# Editing a minibinder against the MEIS N-terminal domain of meis3-B

The target, the MEIS N-terminal domain of Xenopus laevis homeobox protein meis3-B: GGDVCSSDSFNEDIAVFAKQVRTEKPLFSSNPELDNLMIQAIQVLRFHLLELEKVHDLCDNFCHRYITCLKGKMPIDLVIDDRD

The starting minibinder, 91 residues long: PSYSEVASAFYGIIKGQYEALEGQRKRILGGYADRFEAAAKDGSVSEYEKEEARKAIRLIDRLLSLYASARKKDMERLETAIALAEAVDNQ

The two are predicted to dock like this:
Amino acid sequence: GGDVCSSDSFNEDIAVFAKQVRTEKPLFSSNPELDNLMIQAIQVLRFHLLELEKVHDLCDNFCHRYITCLKGKMPIDLVIDDRD
Amino acid sequence: PSYSEVASAFYGIIKGQYEALEGQRKRILGGYADRFEAAAKDGSVSEYEKEEARKAIRLIDRLLSLYASARKKDMERLETAIALAEAVDNQ
């Protein structure tokens, strides 16, 4: 069974975005209000990304274990593929 | 509890977590997006600064899109888990 698997491309998309946000540097310009807004926005983006990762990881862990368990309780000709 | 009752309870938990924060996330990030959009249209702001504001808008939009995709994928996968659990319960 491939745990390689139904959520791998989505998890990779999250990881790519997290790297992008983590490497984003503050705007250094003659406009300190815009510079401060960018600093605040990056911090808020990082916070909400962490929240997203927590909920998704909780769901992913449950689904992986539970669906695997359920498939073991079914006749083999009724196995349902949960991969994308 | 039955297998489907456990899966349905977990579905409710995840759905509630996505719902509880969705309005707040959209309001807060939407507020930042509006402020960057205003900066991108401000005639007193340089073209360099306008492009940085547009980049910030794109980052915000990407996160909101990731939230929507995550919710959809997670809810659909939990629906699959419920269906499997119902099949096991009925054997």

The binder's two helices lay across a largely helical site. The target offered nonpolar side chains such as Phe17, Leu37, Met38, Leu52, Val55 and Tyr66, interspersed with polar ones such as Glu24, His48 and Asp60.

All structures and outcomes were computed rather than measured, with each edit's effect inferred from how a model rated the predicted interface. Each step began from the best design so far, called the template.

## Step 1: aspartate 74 to threonine

Asp74, on the binder's second helix, hydrogen-bonded to target His56 and rested against Cys59. With threonine there, predicted binding was about the same, so the template stayed. Thr74 touched only Cys59, suggesting that the hydrogen bond contributed little.

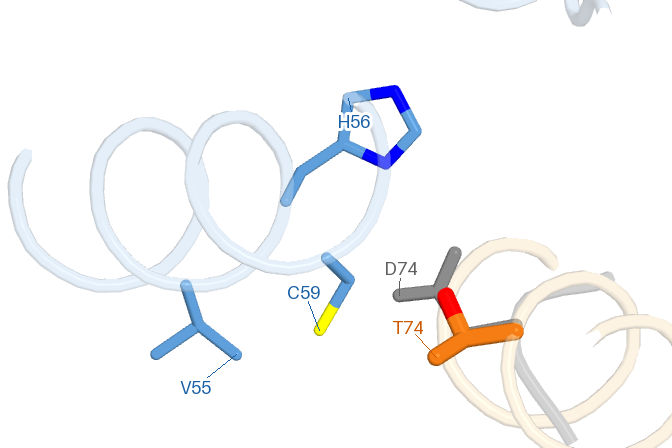
Aspartate 74 to threonine, with the old side chain gray, the new one orange, and target Val55, His56 and Cys59 blue. Each close-up shows one of several predicted models, with close polar atoms joined by dashes; the text counts only contacts that most of the models share.

## Step 2: glutamate 52 to leucine, alanine 81 to valine

On the second helix, binder Glu52 touched target Leu27 and sat near the like charge of Glu24, while binder Ala81 touched target Ile67. The pair gave a predicted gain and became the template.

The leucine settled against target Phe17 and Met38, and the valine reached Cys63, Tyr66 and Ile67. Relieving repulsion and burying more nonpolar surface are both plausible reasons, but neither edit was tried alone.

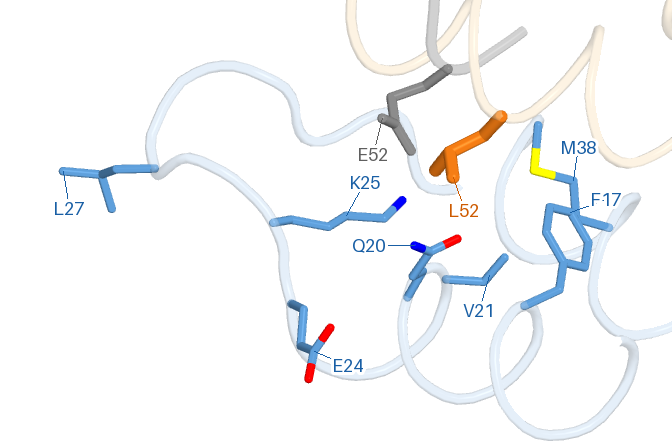
Glutamate 52 to leucine, among target Phe17, Glu24, Leu27 and Met38.

## Step 3: glutamate 49 to glutamine, tyrosine 67 to isoleucine

Binder Glu49, early in the second helix, formed a salt bridge with target Lys25 but lay near Asp35. Binder Tyr67 grazed target Leu52. The calculation had no real preference, and neither edit was kept.

Gln49 hydrogen-bonded to target Ser30, Asp35 and the Asn31 backbone, while the isoleucine met Leu52. The new bonds may simply have offset the lost salt bridge.

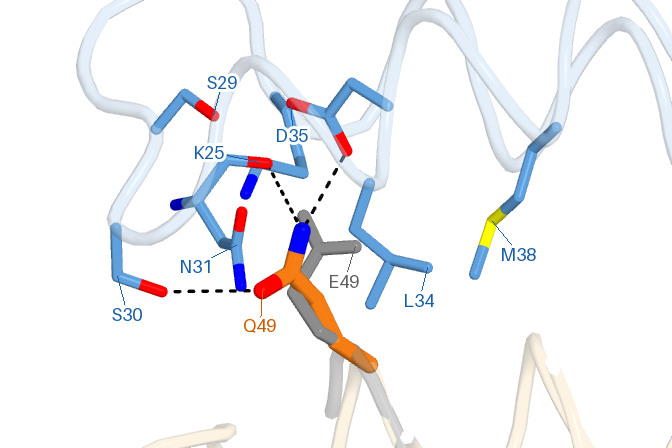
Glutamate 49 to glutamine, near target Lys25, Ser30, Asn31 and Asp35.

## Step 4: arginine 77 to methionine

Arg77, on the binder's second helix, paired with target Asp60 and leaned on Cys63. Methionine left predicted binding essentially unchanged and was not adopted. It kept the Cys63 contact without the salt bridge, so that charge pair was probably worth little, as is common where water competes.

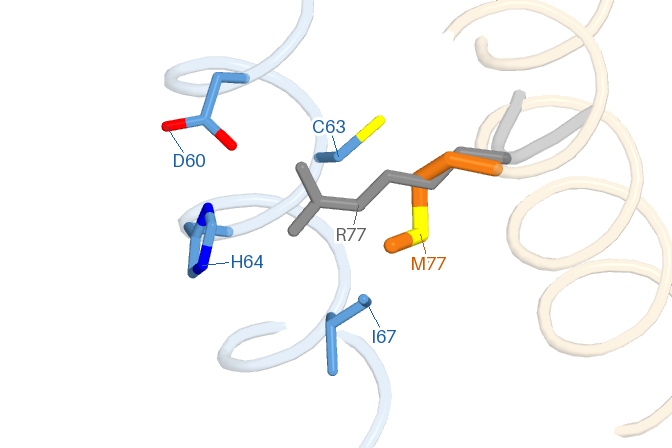
Arginine 77 to methionine, beside target Asp60 and Cys63.

## Step 5: tyrosine 18 to phenylalanine, leucine 29 to valine

On the first helix, binder Tyr18 lay against target Leu52 and Val55, and binder Leu29 against target His48. This variant was predicted to bind more weakly and was dropped.

Phe18 kept the tyrosine's partners, but Val29 had no stable contact. Valine is shorter than leucine and less suited to a helix, which could explain the loss, although the missing hydroxyl may also have mattered.

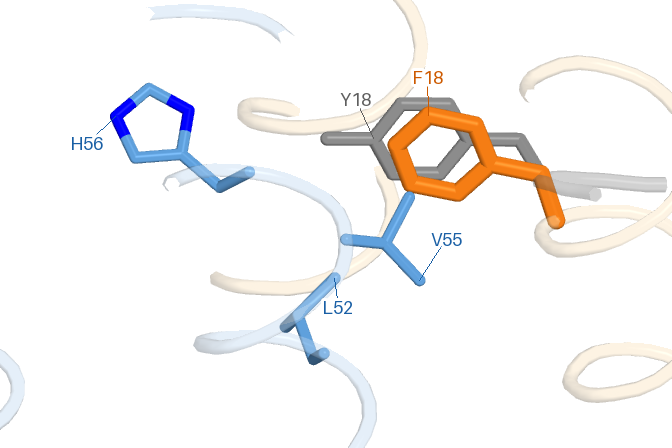
Tyrosine 18 to phenylalanine, with target Leu52, Val55 and His56.

## Step 6: glutamine 17 to leucine, glutamine 24 to histidine, arginine 25 to alanine

Along the first helix, binder Gln17 touched target Val55, binder Gln24 had no lasting partner, and binder Arg25 lay on target His48. The calculation slightly favored the combination, and all three edits entered the template.

Leu17 gave target Val55 a nonpolar neighbor. His24 hydrogen-bonded to target His48, as binder Tyr67 now did too, and Ala25 still touched it. Better matching at either spot could account for the small gain.

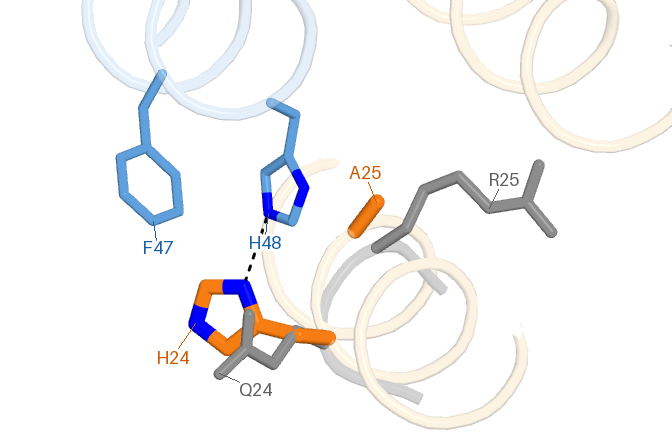
Arginine 25 to alanine and glutamine 24 to histidine, by target Phe47 and His48.

## Step 7: arginine 77 to lysine

Binder Arg77 still bridged to target Asp60 and touched Cys63. Lysine was expected to bind about equally well, so arginine remained. The new side chain preserved both interactions, as one long, positive residue standing in for another often does.

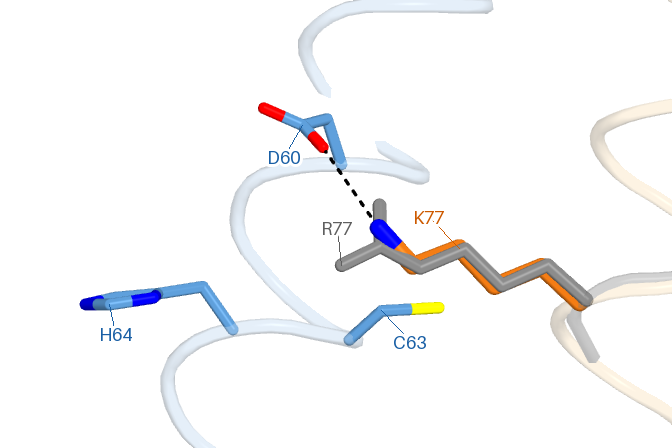
Arginine 77 to lysine, with target Asp60, Cys63 and His64.

## Step 8: phenylalanine 36 to leucine, glutamate 49 to glutamine

Binder Phe36, on the first helix, covered target Leu34, Leu37, Met38 and Ala41, while binder Glu49 engaged target Lys25 and Asn31. A slight predicted loss followed, and the template stood.

Leu36 reached only target Leu37, and Gln49 touched target Ser30 and Leu34 with no salt bridge. Reduced coverage of the nonpolar patch seems the likelier cause, since Gln49 had been tolerated in step 3, though with a different companion edit.

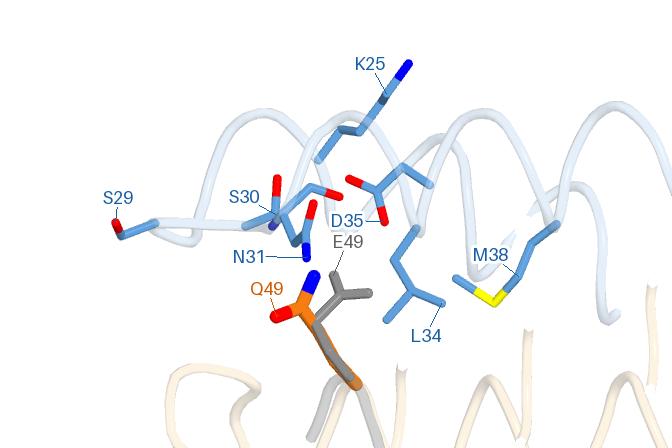
Glutamate 49 to glutamine, beside target Lys25, Ser30 and Leu34.

## Step 9: isoleucine 60 to threonine, leucine 66 to valine

Midway along the second helix, binder Ile60 brushed target Leu45 and binder Leu66 contacted target Phe10. The prediction hardly moved, and the edits were set aside. Thr60 stayed marginal, while Val66 touched target Phe10 and Val4. Neither position appeared to need its original bulk.

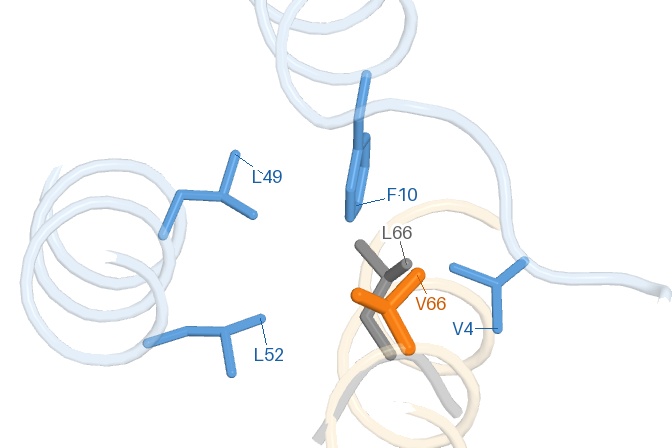
Leucine 66 to valine, among target Val4, Phe10, Leu49 and Leu52.

## Step 10: tyrosine 32 to phenylalanine

Tyr32, on the binder's first helix, sat against target Leu37, Gln40 and Ala41 and hydrogen-bonded to Gln40. The edited design was predicted to bind slightly more tightly and became the template.

Phe32 kept those neighbors without the hydrogen bond. A partly buried hydroxyl must give up water, and the bond to Gln40 perhaps did not repay that cost.

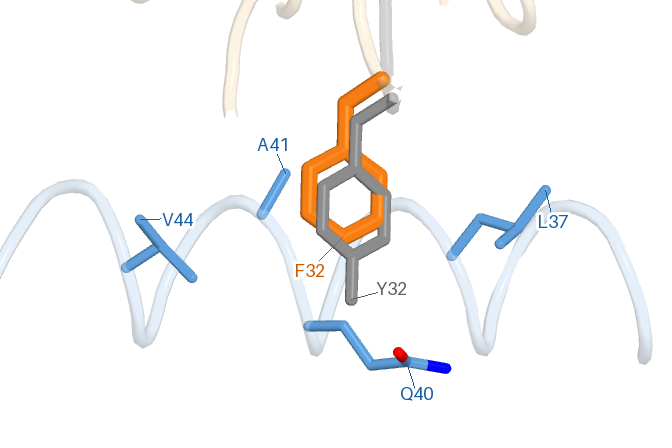
Tyrosine 32 to phenylalanine, with target Leu37, Gln40, Ala41 and Val44.

## Step 11: phenylalanine 36 to leucine, glutamate 49 to glutamine

The same pair as in step 8 was applied with Phe32 in place. Binder Phe36 still spanned the target patch from Leu34 to Ala41, and binder Glu49 paired with target Lys25. The result was expected to be a weaker binder and was discarded.

Leu36 again held only target Leu37. This time Gln49 hydrogen-bonded to target Ser29, Ser30, Asp35 and the Asn31 backbone, which apparently could not make up for the lost ring and salt bridge.

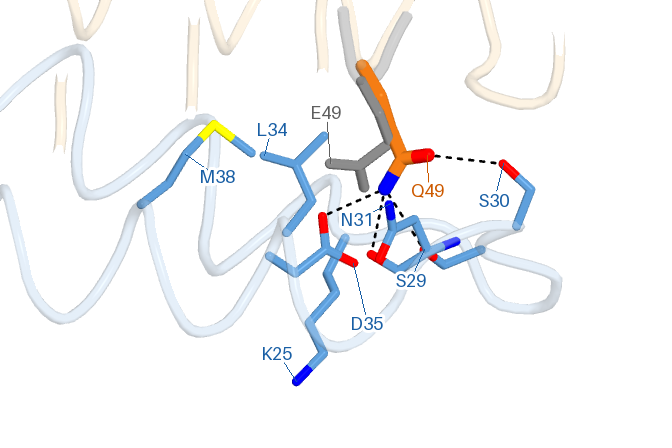
Glutamate 49 to glutamine, with target Lys25, Ser29, Ser30, Asn31 and Asp35.

## Step 12: tyrosine 67 to glutamine, glutamine 91 to leucine

Binder Tyr67 lay against target His48 and Leu52, hydrogen-bonding to the histidine's side chain and backbone. The binder's terminal Gln91 bonded to the backbone of target Lys73. These edits were slightly disfavored by the calculation and left out.

Gln67 kept the side-chain bond and the Leu52 contact, while Leu91 only skimmed target Lys73, Met74 and Pro75. Binder His24 also let go of target His48, so a looser hold there may explain the loss, though the terminal edit could share the blame.

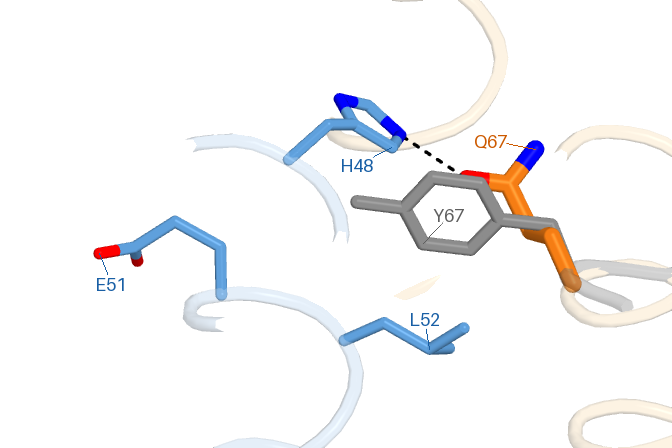
Tyrosine 67 to glutamine, near target His48, Glu51 and Leu52.

## Step 13: lysine 55 to tyrosine, leucine 59 to tryptophan, arginine 77 to threonine

On the second helix, binder Lys55 touched target Phe17 and hydrogen-bonded to Gln20, binder Leu59 contacted target Phe10 and Phe17, and binder Arg77 paired with target Asp60. The outcome was a predicted loss, so none was carried forward.

The tyrosine turned to target Glu24 and Leu27, the tryptophan met Phe17, Gln20 and Val21, and the threonine kept only Cys63. Since the salt bridge had seemed dispensable in step 4, the bulky rings may have unsettled the fit, but they were not tested separately.

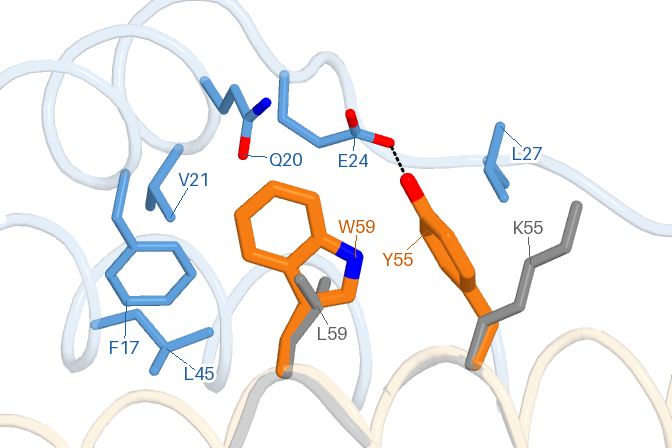
Leucine 59 to tryptophan and lysine 55 to tyrosine, with the old binder overlaid on the new pose near target Phe17, Gln20, Val21 and Glu24.

## Step 14: arginine 62 to glutamine

Binder Arg62, on the second helix, touched target Phe10 and formed a salt bridge with Asp13. Neither a gain nor a loss was predicted, and the template was retained. Gln62 kept only the Phe10 contact, suggesting another dispensable charge pair.

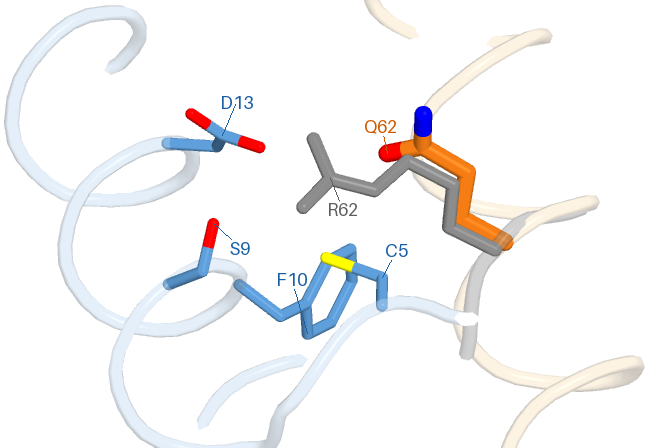
Arginine 62 to glutamine, beside target Phe10 and Asp13.

## Step 15: serine 46 to histidine, aspartate 74 to isoleucine, glutamine 91 to tyrosine

Ser46, in the loop between the binder's helices, touched target Ser29. Binder Asp74 and Gln91 hydrogen-bonded to target His56 and the Lys73 backbone, respectively. Predicted binding stayed level, and the edits were not kept.

The histidine remained on target Ser29, the isoleucine touched Cys59, and the tyrosine reached Pro75 and Ile76. New packing may have balanced the lost bonds, or these positions may matter little.

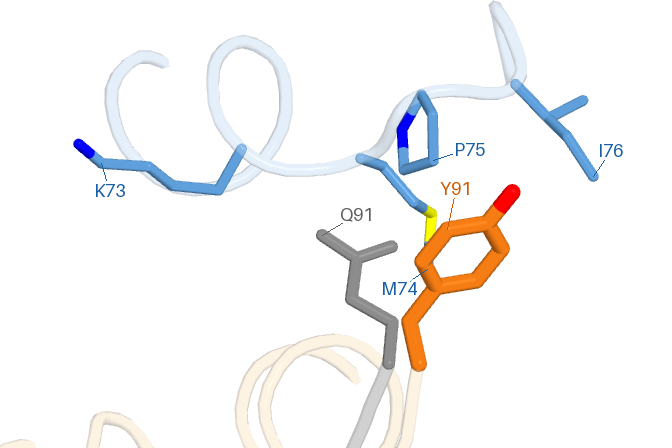
Glutamine 91 to tyrosine, with target Lys73, Met74, Pro75 and Ile76.

## The resulting design and what the target wants

The best design was the template from step 10: PSYSEVASAFYGIIKGLYEALEGHAKRILGGFADRFEAAAKDGSVSEYEKELARKAIRLIDRLLSLYASARKKDMERLETVIALAEAVDNQ

It carried Leu17, His24, Ala25, Phe32, Leu52 and Val81. Its interface was modelled with confidence, and it was expected to be a far stronger binder than the start.

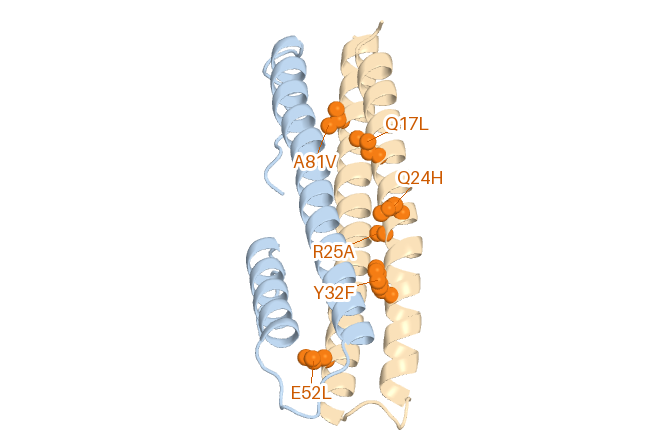
The final complex, with the target pale blue, the binder pale orange, and side chains that differ from the start as orange spheres.

Overall, the predictions favored well-fitted nonpolar contact along both helices. That meant phenylalanines at binder positions 32 and 36 over target Leu37 and Ala41, leucine at 52 against target Phe17 and Met38, valine at 81 by target Tyr66 and Ile67, and leucine at 17 on target Val55. Around target His48, they favored hydrogen-bonding rings, binder His24 and Tyr67. Of these preferences, only Phe32 was isolated by a single edit.

The charges at binder positions 62, 74 and 77 could each be removed with little predicted effect. The combinations to avoid, by the same calculations, were those that shortened binder Leu29 or Phe36, put large rings at 55 and 59, or, more mildly, paired glutamine at 67 with leucine at 91.